Scientist: The target is a eukaryotic glutaredoxin domain-containing protein, with this sequence: MGITASRSSGPRATMALSKAQAIVDANPVAIFSKTYCPYCTRVKKLFSQLGAKAKVVELDTEEDGDEIQNALAQMTGQRTVPNVFIGGKSIGGSDSTSALHSQGKLVPQLQAVKAL

The starting binder is a nanobody: QVQLQESGGGLVQPGGSLRLSCAASGFTGRIIAMGWFRQAPGKEREFVAASDWIEGDTNYADSVKGRFTISTDNAKNTVYLQMNSLNSGDTAVYYCAAAEADPNGRSDYFEFRYWGQGTQVTVSS

This is the structural model for those sequences.
Amino acid sequence: MGITASRSSGPRATMALSKAQAIVDANPVAIFSKTYCPYCTRVKKLFSQLGAKAKVVELDTEEDGDEIQNALAQMTGQRTVPNVFIGGKSIGGSDSTSALHSQGKLVPQLQAVKAL
Amino acid sequence: QVQLQESGGGLVQPGGSLRLSCAASGFTGRIIAMGWFRQAPGKEREFVAASDWIEGDTNYADSVKGRFTISTDNAKNTVYLQMNSLNSGDTAVYYCAAAEADPNGRSDYFEFRYWGQGTQVTVSS
Repeated sequence: MGITASRSSGPRATMALSKAQAIVDANPVAIFSKTYCPYCTRVKKLFSQLGAKAKVVELDTEEDGDEIQNALAQMTGQRTVPNVFIGGKSIGGSDSTSALHSQGKLVPQLQAVKAL
Repeated sequence: QVQLQESGGGLVQPGGSLRLSCAASGFTGRIIAMGWFRQAPGKEREFVAASDWIEGDTNYADSVKGRFTISTDNAKNTVYLQMNSLNSGDTAVYYCAAAEADPNGRSDYFEFRYWGQGTQVTVSS
């Protein structure tokens, strides 16, 4: 029997929101990901190819991954993975990250937060 | 209309092997990934293995890495899971799953939207 997840306030939701915010605040780059998501892999490979350090959170391996994903949706309006943060600011997912790079804007942002 | 049909489950002794198959049909868009999940009694469904056609990667849960091998026949929209060195912790219903490309062309979004009915794998001594 599965439990249908619903969005609600409560201790678990509050703890997940605090946890997501703490991860975002503590890391110059945070990538919320799932191990089997090819678009997540694309983003991770880009940051690796640039030599940028990033904190990767694989939501499918976290006990509270669903609650964290709901918290990210509340914080950013984006429920999907990958969900990428630089300097505590959401920059979106794979398409947004690739667009910033092709525009020459990604590397300067990474340098500004000392992830490069 | 979208159907995923699993086969190959059954009863096996510890240390044994099984090969699961899953054929997908009825898709109107592109399949971009297929994979396997499993659910043991009283536990949440967990990821096992996936193969994607976007990055060309295979991915495995740590608990099965080195023992299980996923493979695909893209011409037949079929995914296989070769399961070796089985132990009691592998007892579960195994579900095939598939992801379809976003019809609006977005690459920010990934979801296994389609699921099979599951096939039981039981490892008992």

Where does it sit?

Colleague: Against the target's stretch from Y36 to R42, and beside its T80 to P82 loop and G93 to S96 segment. Numbering runs sequentially along each chain, without an antibody scheme. All structures and binding effects here come from computation, not measurement.

Scientist: Would changing the binder's N to Y at position 59 and S to V at 107 improve our hit?

Colleague: No, a large predicted setback. N59 in CDR2 rests against target Y36, while S107 in CDR3 touches Y39 and hydrogen-bonds to D95 through its backbone. The variant has no reliable placement, so neither swap can be singled out.

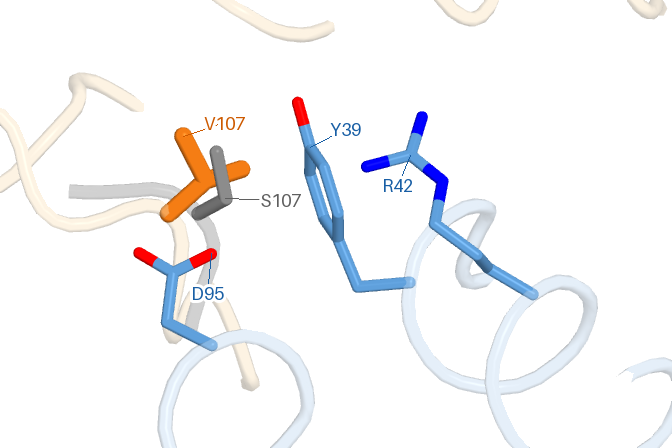
S to V at 107 near target Y39, R42 and D95, with the old side chain gray, the new orange and target residues blue. Only one of the repeated predictions is pictured each time, with dashes for its possible hydrogen bonds; only those that persist from model to model count as bonds in the text.

Scientist: Do D to N at 108 and Y to F at 109 disrupt association?

Colleague: Yes, in the prediction. In CDR3, D108 hydrogen-bonds to the backbone of target S94 and D95. N108 gives up those bonds for a backbone bond to T80, and F109 only grazes T80, where the tyrosine packed. A carboxylate may suit that backbone better than an amide does, despite D95's nearby negative charge.

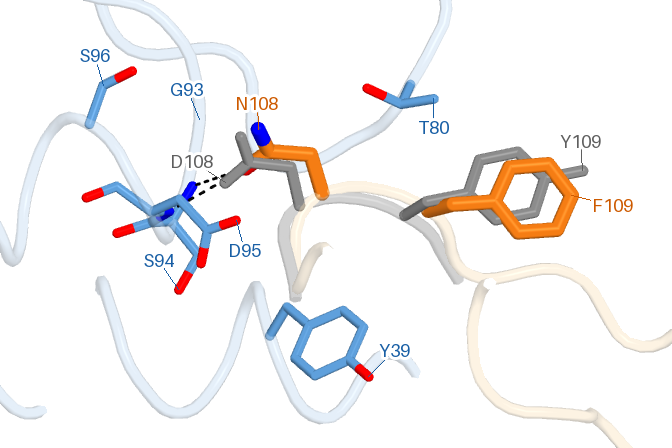
D to N at 108 and Y to F at 109, with target Y39, T80 and G93 to S96.

Scientist: Do I to V at 54 and F to R at 110 leave binding intact?

Colleague: No, predicted binding is badly impaired, with no dependable pose. I54 in CDR2 covers target P38 and Y39, and F110 in CDR3 spans Y36, C37, P38 and Y39. Less bulk and an added charge plausibly both suit that hydrophobic patch poorly.

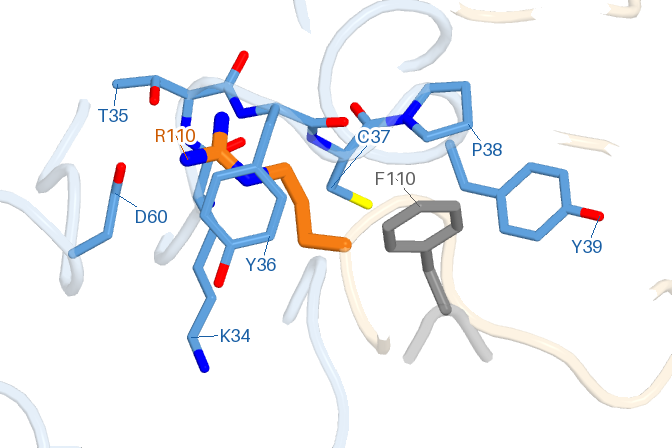
F to R at 110, laid onto the earlier pose, with target K34 to Y39 and D60.

Scientist: Would E to Y at 55 and D to E at 57 be a step backward?

Colleague: No, a predicted step forward. In CDR2, E55 touched target P38 and T41 and formed salt bridges with R42 and K45. Y55 lies against P38, Y39 and R42, while E57 takes over both bridges, where the shorter D57 only brushed T41. The pair seems to add packing while preserving charge pairing. This candidate becomes the incumbent.

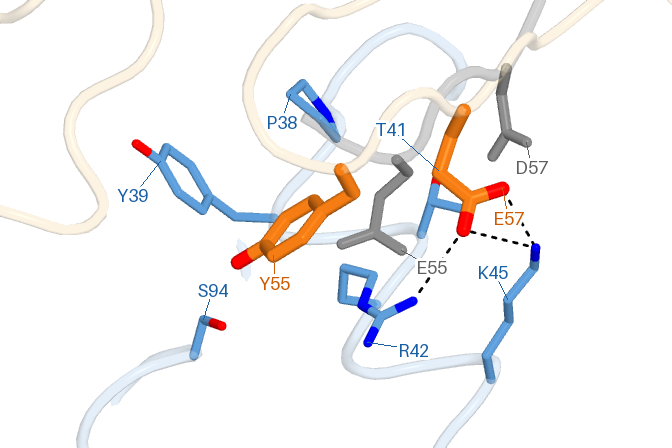
E to Y at 55 and D to E at 57, with target P38, Y39, T41, R42 and K45.

Scientist: Would I to L at 54 with F to Y at 110 make a stronger or weaker candidate?

Colleague: Much weaker, the model suggests, and no convincing pose emerges. Both swaps are conservative, but both sit on target P38 and Y39. That surface may tolerate little change in branching, or have no room for a hydroxyl.

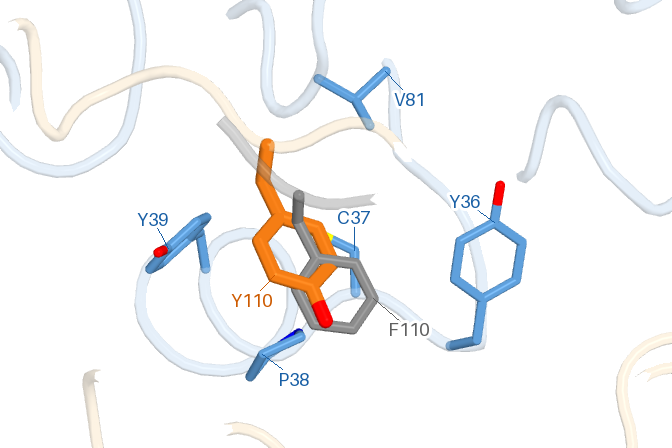
F to Y at 110, with target Y36 to Y39 and V81.

Scientist: How would binding shift with D to F at 52 and D to H at 108?

Colleague: It is expected to weaken sharply. D52 in CDR2 sits against target P38, and D108 bonds to the backbone at S94 and D95. Rings might crowd either spot, but without a trustworthy pose that remains an inference.

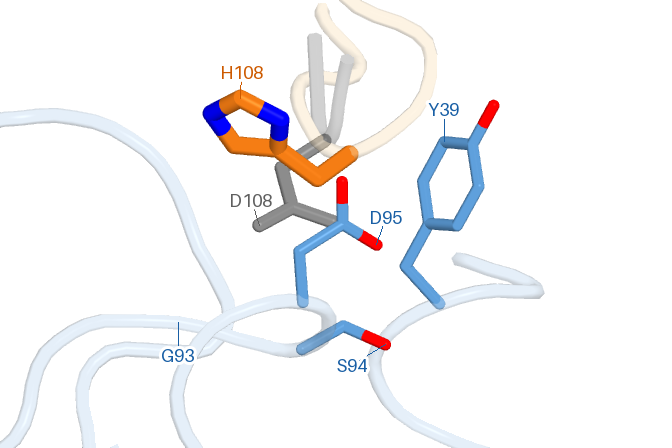
D to H at 108, with target Y39 and G93 to D95.

Scientist: Would D to T at 102 and D to E at 108 improve on the incumbent?

Colleague: No, a predicted setback. Position 102 in CDR3 makes no lasting contact either way. E108 keeps the charge but loses the bonds to target S94 and D95, merely skimming T80. Aspartate's length therefore seems to matter too.

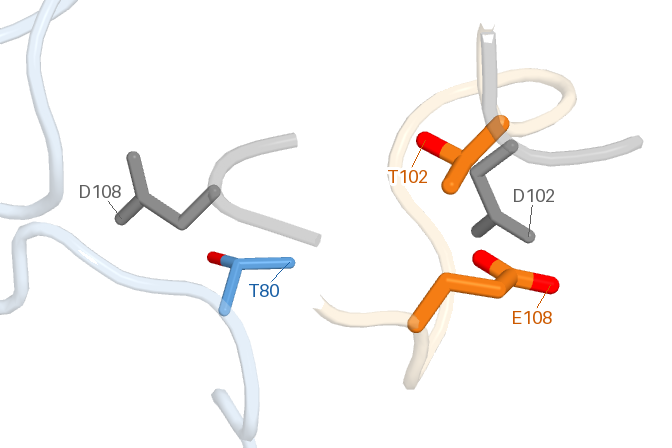
D to E at 108 and D to T at 102, with target T80 and the old binder laid onto the new pose.

Scientist: Do I to S at 54 and Y to G at 55 disrupt association?

Colleague: Yes, modelled association suffers. Both old side chains covered target P38 and Y39. S54 hardly reaches R42, and G55 holds no stable contact. The binder shifts, bringing its I32 and D52 onto Y39 and breaking E57's bridge to R42. Stripping both side chains probably removes too much hydrophobic cover.

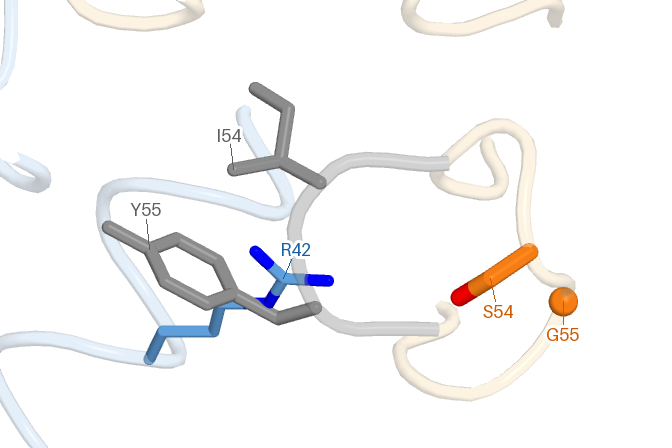
I to S at 54 and Y to G at 55, with target R42 and the old binder laid onto the new pose.

Scientist: Do Y to W at 55 and S to Y at 107 leave binding intact?

Colleague: No, predicted binding falls steeply. W55 meets the same target P38, Y39 and R42. Y107 packs against Y39 and bonds to D95 through its backbone, replacing serine's bond there, while D108 stops packing on S94. These modest changes don't explain so large a drop.

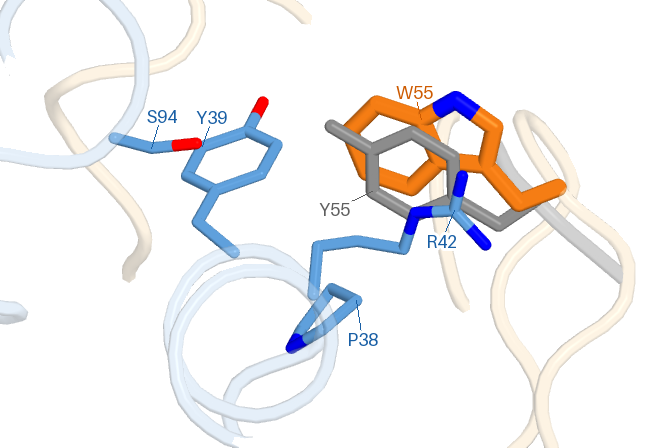
Y to W at 55, with target P38, Y39, R42 and S94.

Scientist: Would E to D at 57 and F to L at 112 be a step backward?

Colleague: Yes, computed binding worsens greatly. The shorter D57 keeps the bridge to target K45 but loses R42. L112 in CDR3 still touches Y36, though without phenylalanine's flat ring, and Y55 leaves Y39. Lost reach and lost aromatic packing could both contribute.

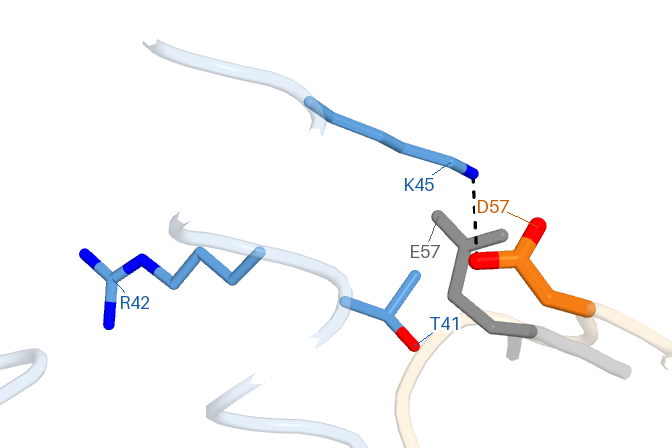
E to D at 57, with target T41, R42 and K45.

Scientist: Is the candidate with Y to E at 55 and F to V at 110 stronger or weaker?

Colleague: Far weaker in the prediction, with no credible placement. The starting binder docks with E55, so suspicion leans toward valine, probably too small to span target Y36 to Y39. However, E55 now has E57 nearby, so the cause isn't isolated.

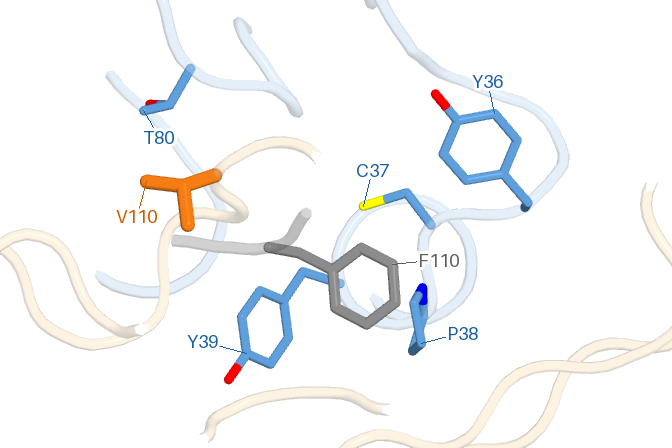
F to V at 110, with target Y36 to Y39 and T80.

Scientist: How would binding shift with D to E at 52 and F to M at 110?

Colleague: The model expects it to weaken greatly and finds no firm pose. Both original residues touch target P38. Glutamate adds length there, and methionine, though hydrophobic, may be a poor substitute for a rigid ring.

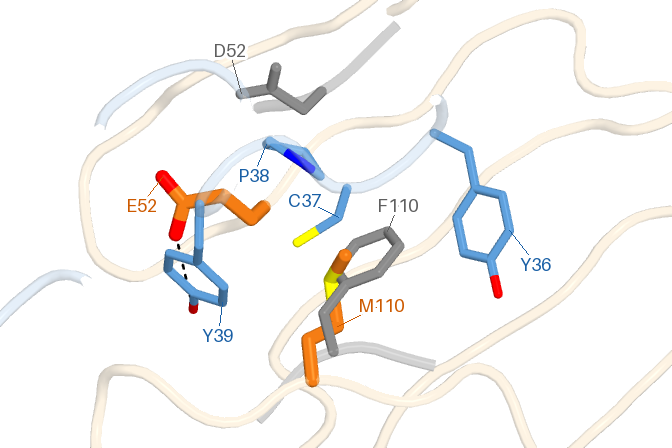
D to E at 52 and F to M at 110, with target Y36 to Y39.

Scientist: Would Y to V at 55 and Y to G at 109 improve our hit?

Colleague: Yes, a predicted improvement. V55 sits against target P38 and T41, giving up Y39 and R42. Y109 only grazed Y39 and T80, and G109 also lightly meets V81 and P82. Glycine may let CDR3 settle closer, since F110 now makes a backbone-to-backbone bond with V81 and D108 bonds along G93 to S96. The gain comes despite E57 losing its R42 bridge and framework E44 approaching the target's acidic D66 and E67. Both swaps carry forward in the new incumbent.

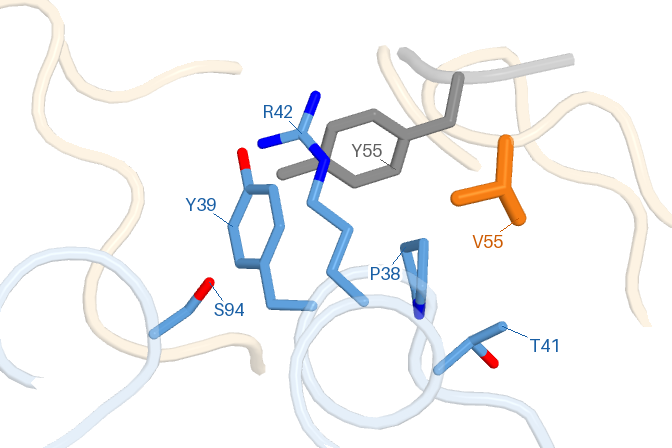
Y to V at 55, with target P38, Y39, T41, R42 and S94.

Scientist: Do I to Y at 54 and F to L at 110 disrupt association?

Colleague: Yes, predicted association weakens and the pose moves. Y54 leaves target P38 and scarcely touches Y39. L110 keeps C37, Y39 and the V81 backbone bond, but loses Y36 and P38. Leucine apparently does only part of the ring's job.

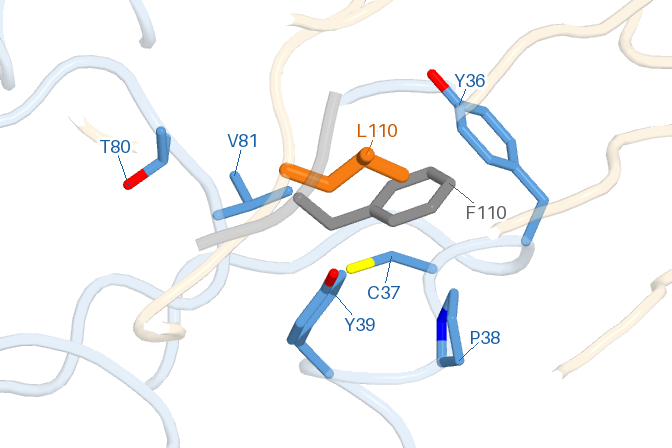
F to L at 110, with target Y36 to Y39, T80 and V81.

Scientist: Do I to L at 32 and F to I at 112 leave binding intact?

Colleague: No, modelled binding is severely impaired, without a reliable pose. I32 in CDR1 only brushes target Y39, whereas F112 packs against Y36. As with leucine at 112, losing the ring is a plausible cause, though the partner swap may matter.

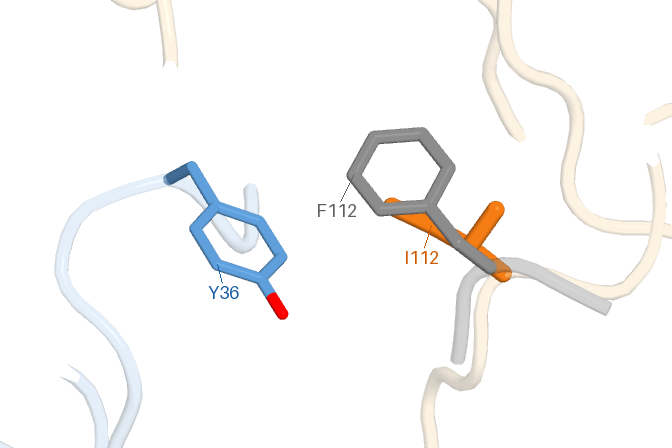
F to I at 112, with target Y36.

Scientist: Would D to Y at 52 and D to T at 108 be a step backward?

Colleague: Yes, a large one in the prediction. Y52 keeps target P38 and adds a bond to Y36's backbone, and binder E111 gains a salt bridge with R79. But T108 retains only packing and a backbone bond at D95, and I54 leaves P38. Losing aspartate's network along G93 to S96 likely outweighs the additions.

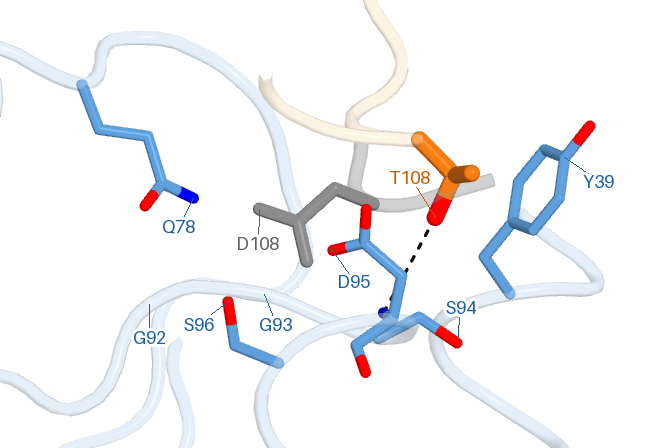
D to T at 108, with target Y39, Q78 and G92 to S96.

Scientist: Would F to I at 110 with E to A at 111 be stronger or weaker?

Colleague: Much weaker, as computed, and it has no dependable pose. E111 in CDR3 only skims target T80, so the likelier cause is losing F110's broad contact with Y36 to Y39.

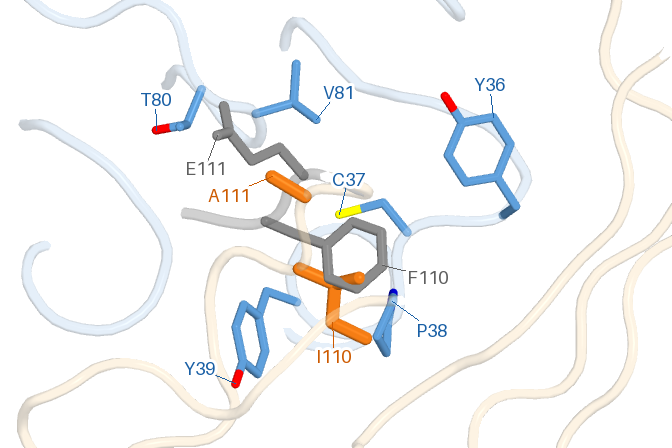
F to I at 110 and E to A at 111, laid onto the earlier pose, with target Y36 to Y39, T80 and V81.

Scientist: Which design comes out best?

Colleague: The one carrying V55, E57 and G109, predicted to bind far better than the start, with a confidently modelled interface: QVQLQESGGGLVQPGGSLRLSCAASGFTGRIIAMGWFRQAPGKEREFVAASDWIVGETNYADSVKGRFTISTDNAKNTVYLQMNSLNSGDTAVYYCAAAEADPNGRSDGFEFRYWGQGTQVTVSS

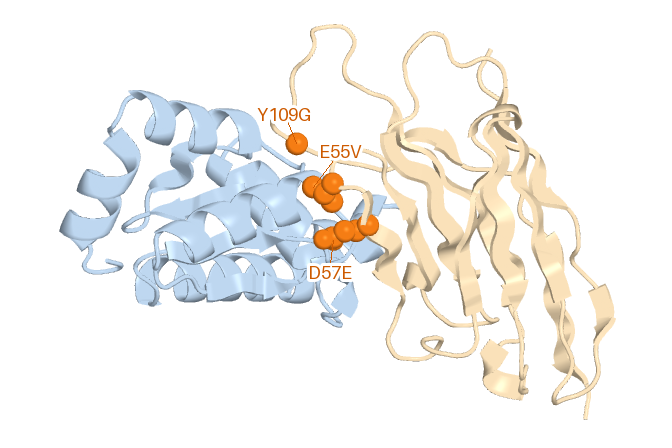
The whole final complex, with the target pale blue, the binder pale orange and side chains differing from the start as orange spheres.

Scientist: So what does this target want?

Colleague: The swaps all come in pairs, so individual preferences are inferences. The predictions favor hydrophobic cover over target Y36 to Y39: binder F110 across the whole stretch, I54 on P38 and Y39, and the rings of F112 and framework F37 and F47 around Y36. They favor short aspartates at 52, beside P38, and at 108, bonding to the target backbone from G93 to S96, with small S107 alongside.

Compact valine at 55 paired with glycine at 109 fares best. E57 arrives in an improving pair, though its R42 bridge appears dispensable. The predictions argue against replacing the rings at 110 or 112, reshaping I54, enlarging 52 or 107, or altering the length or charge of D108.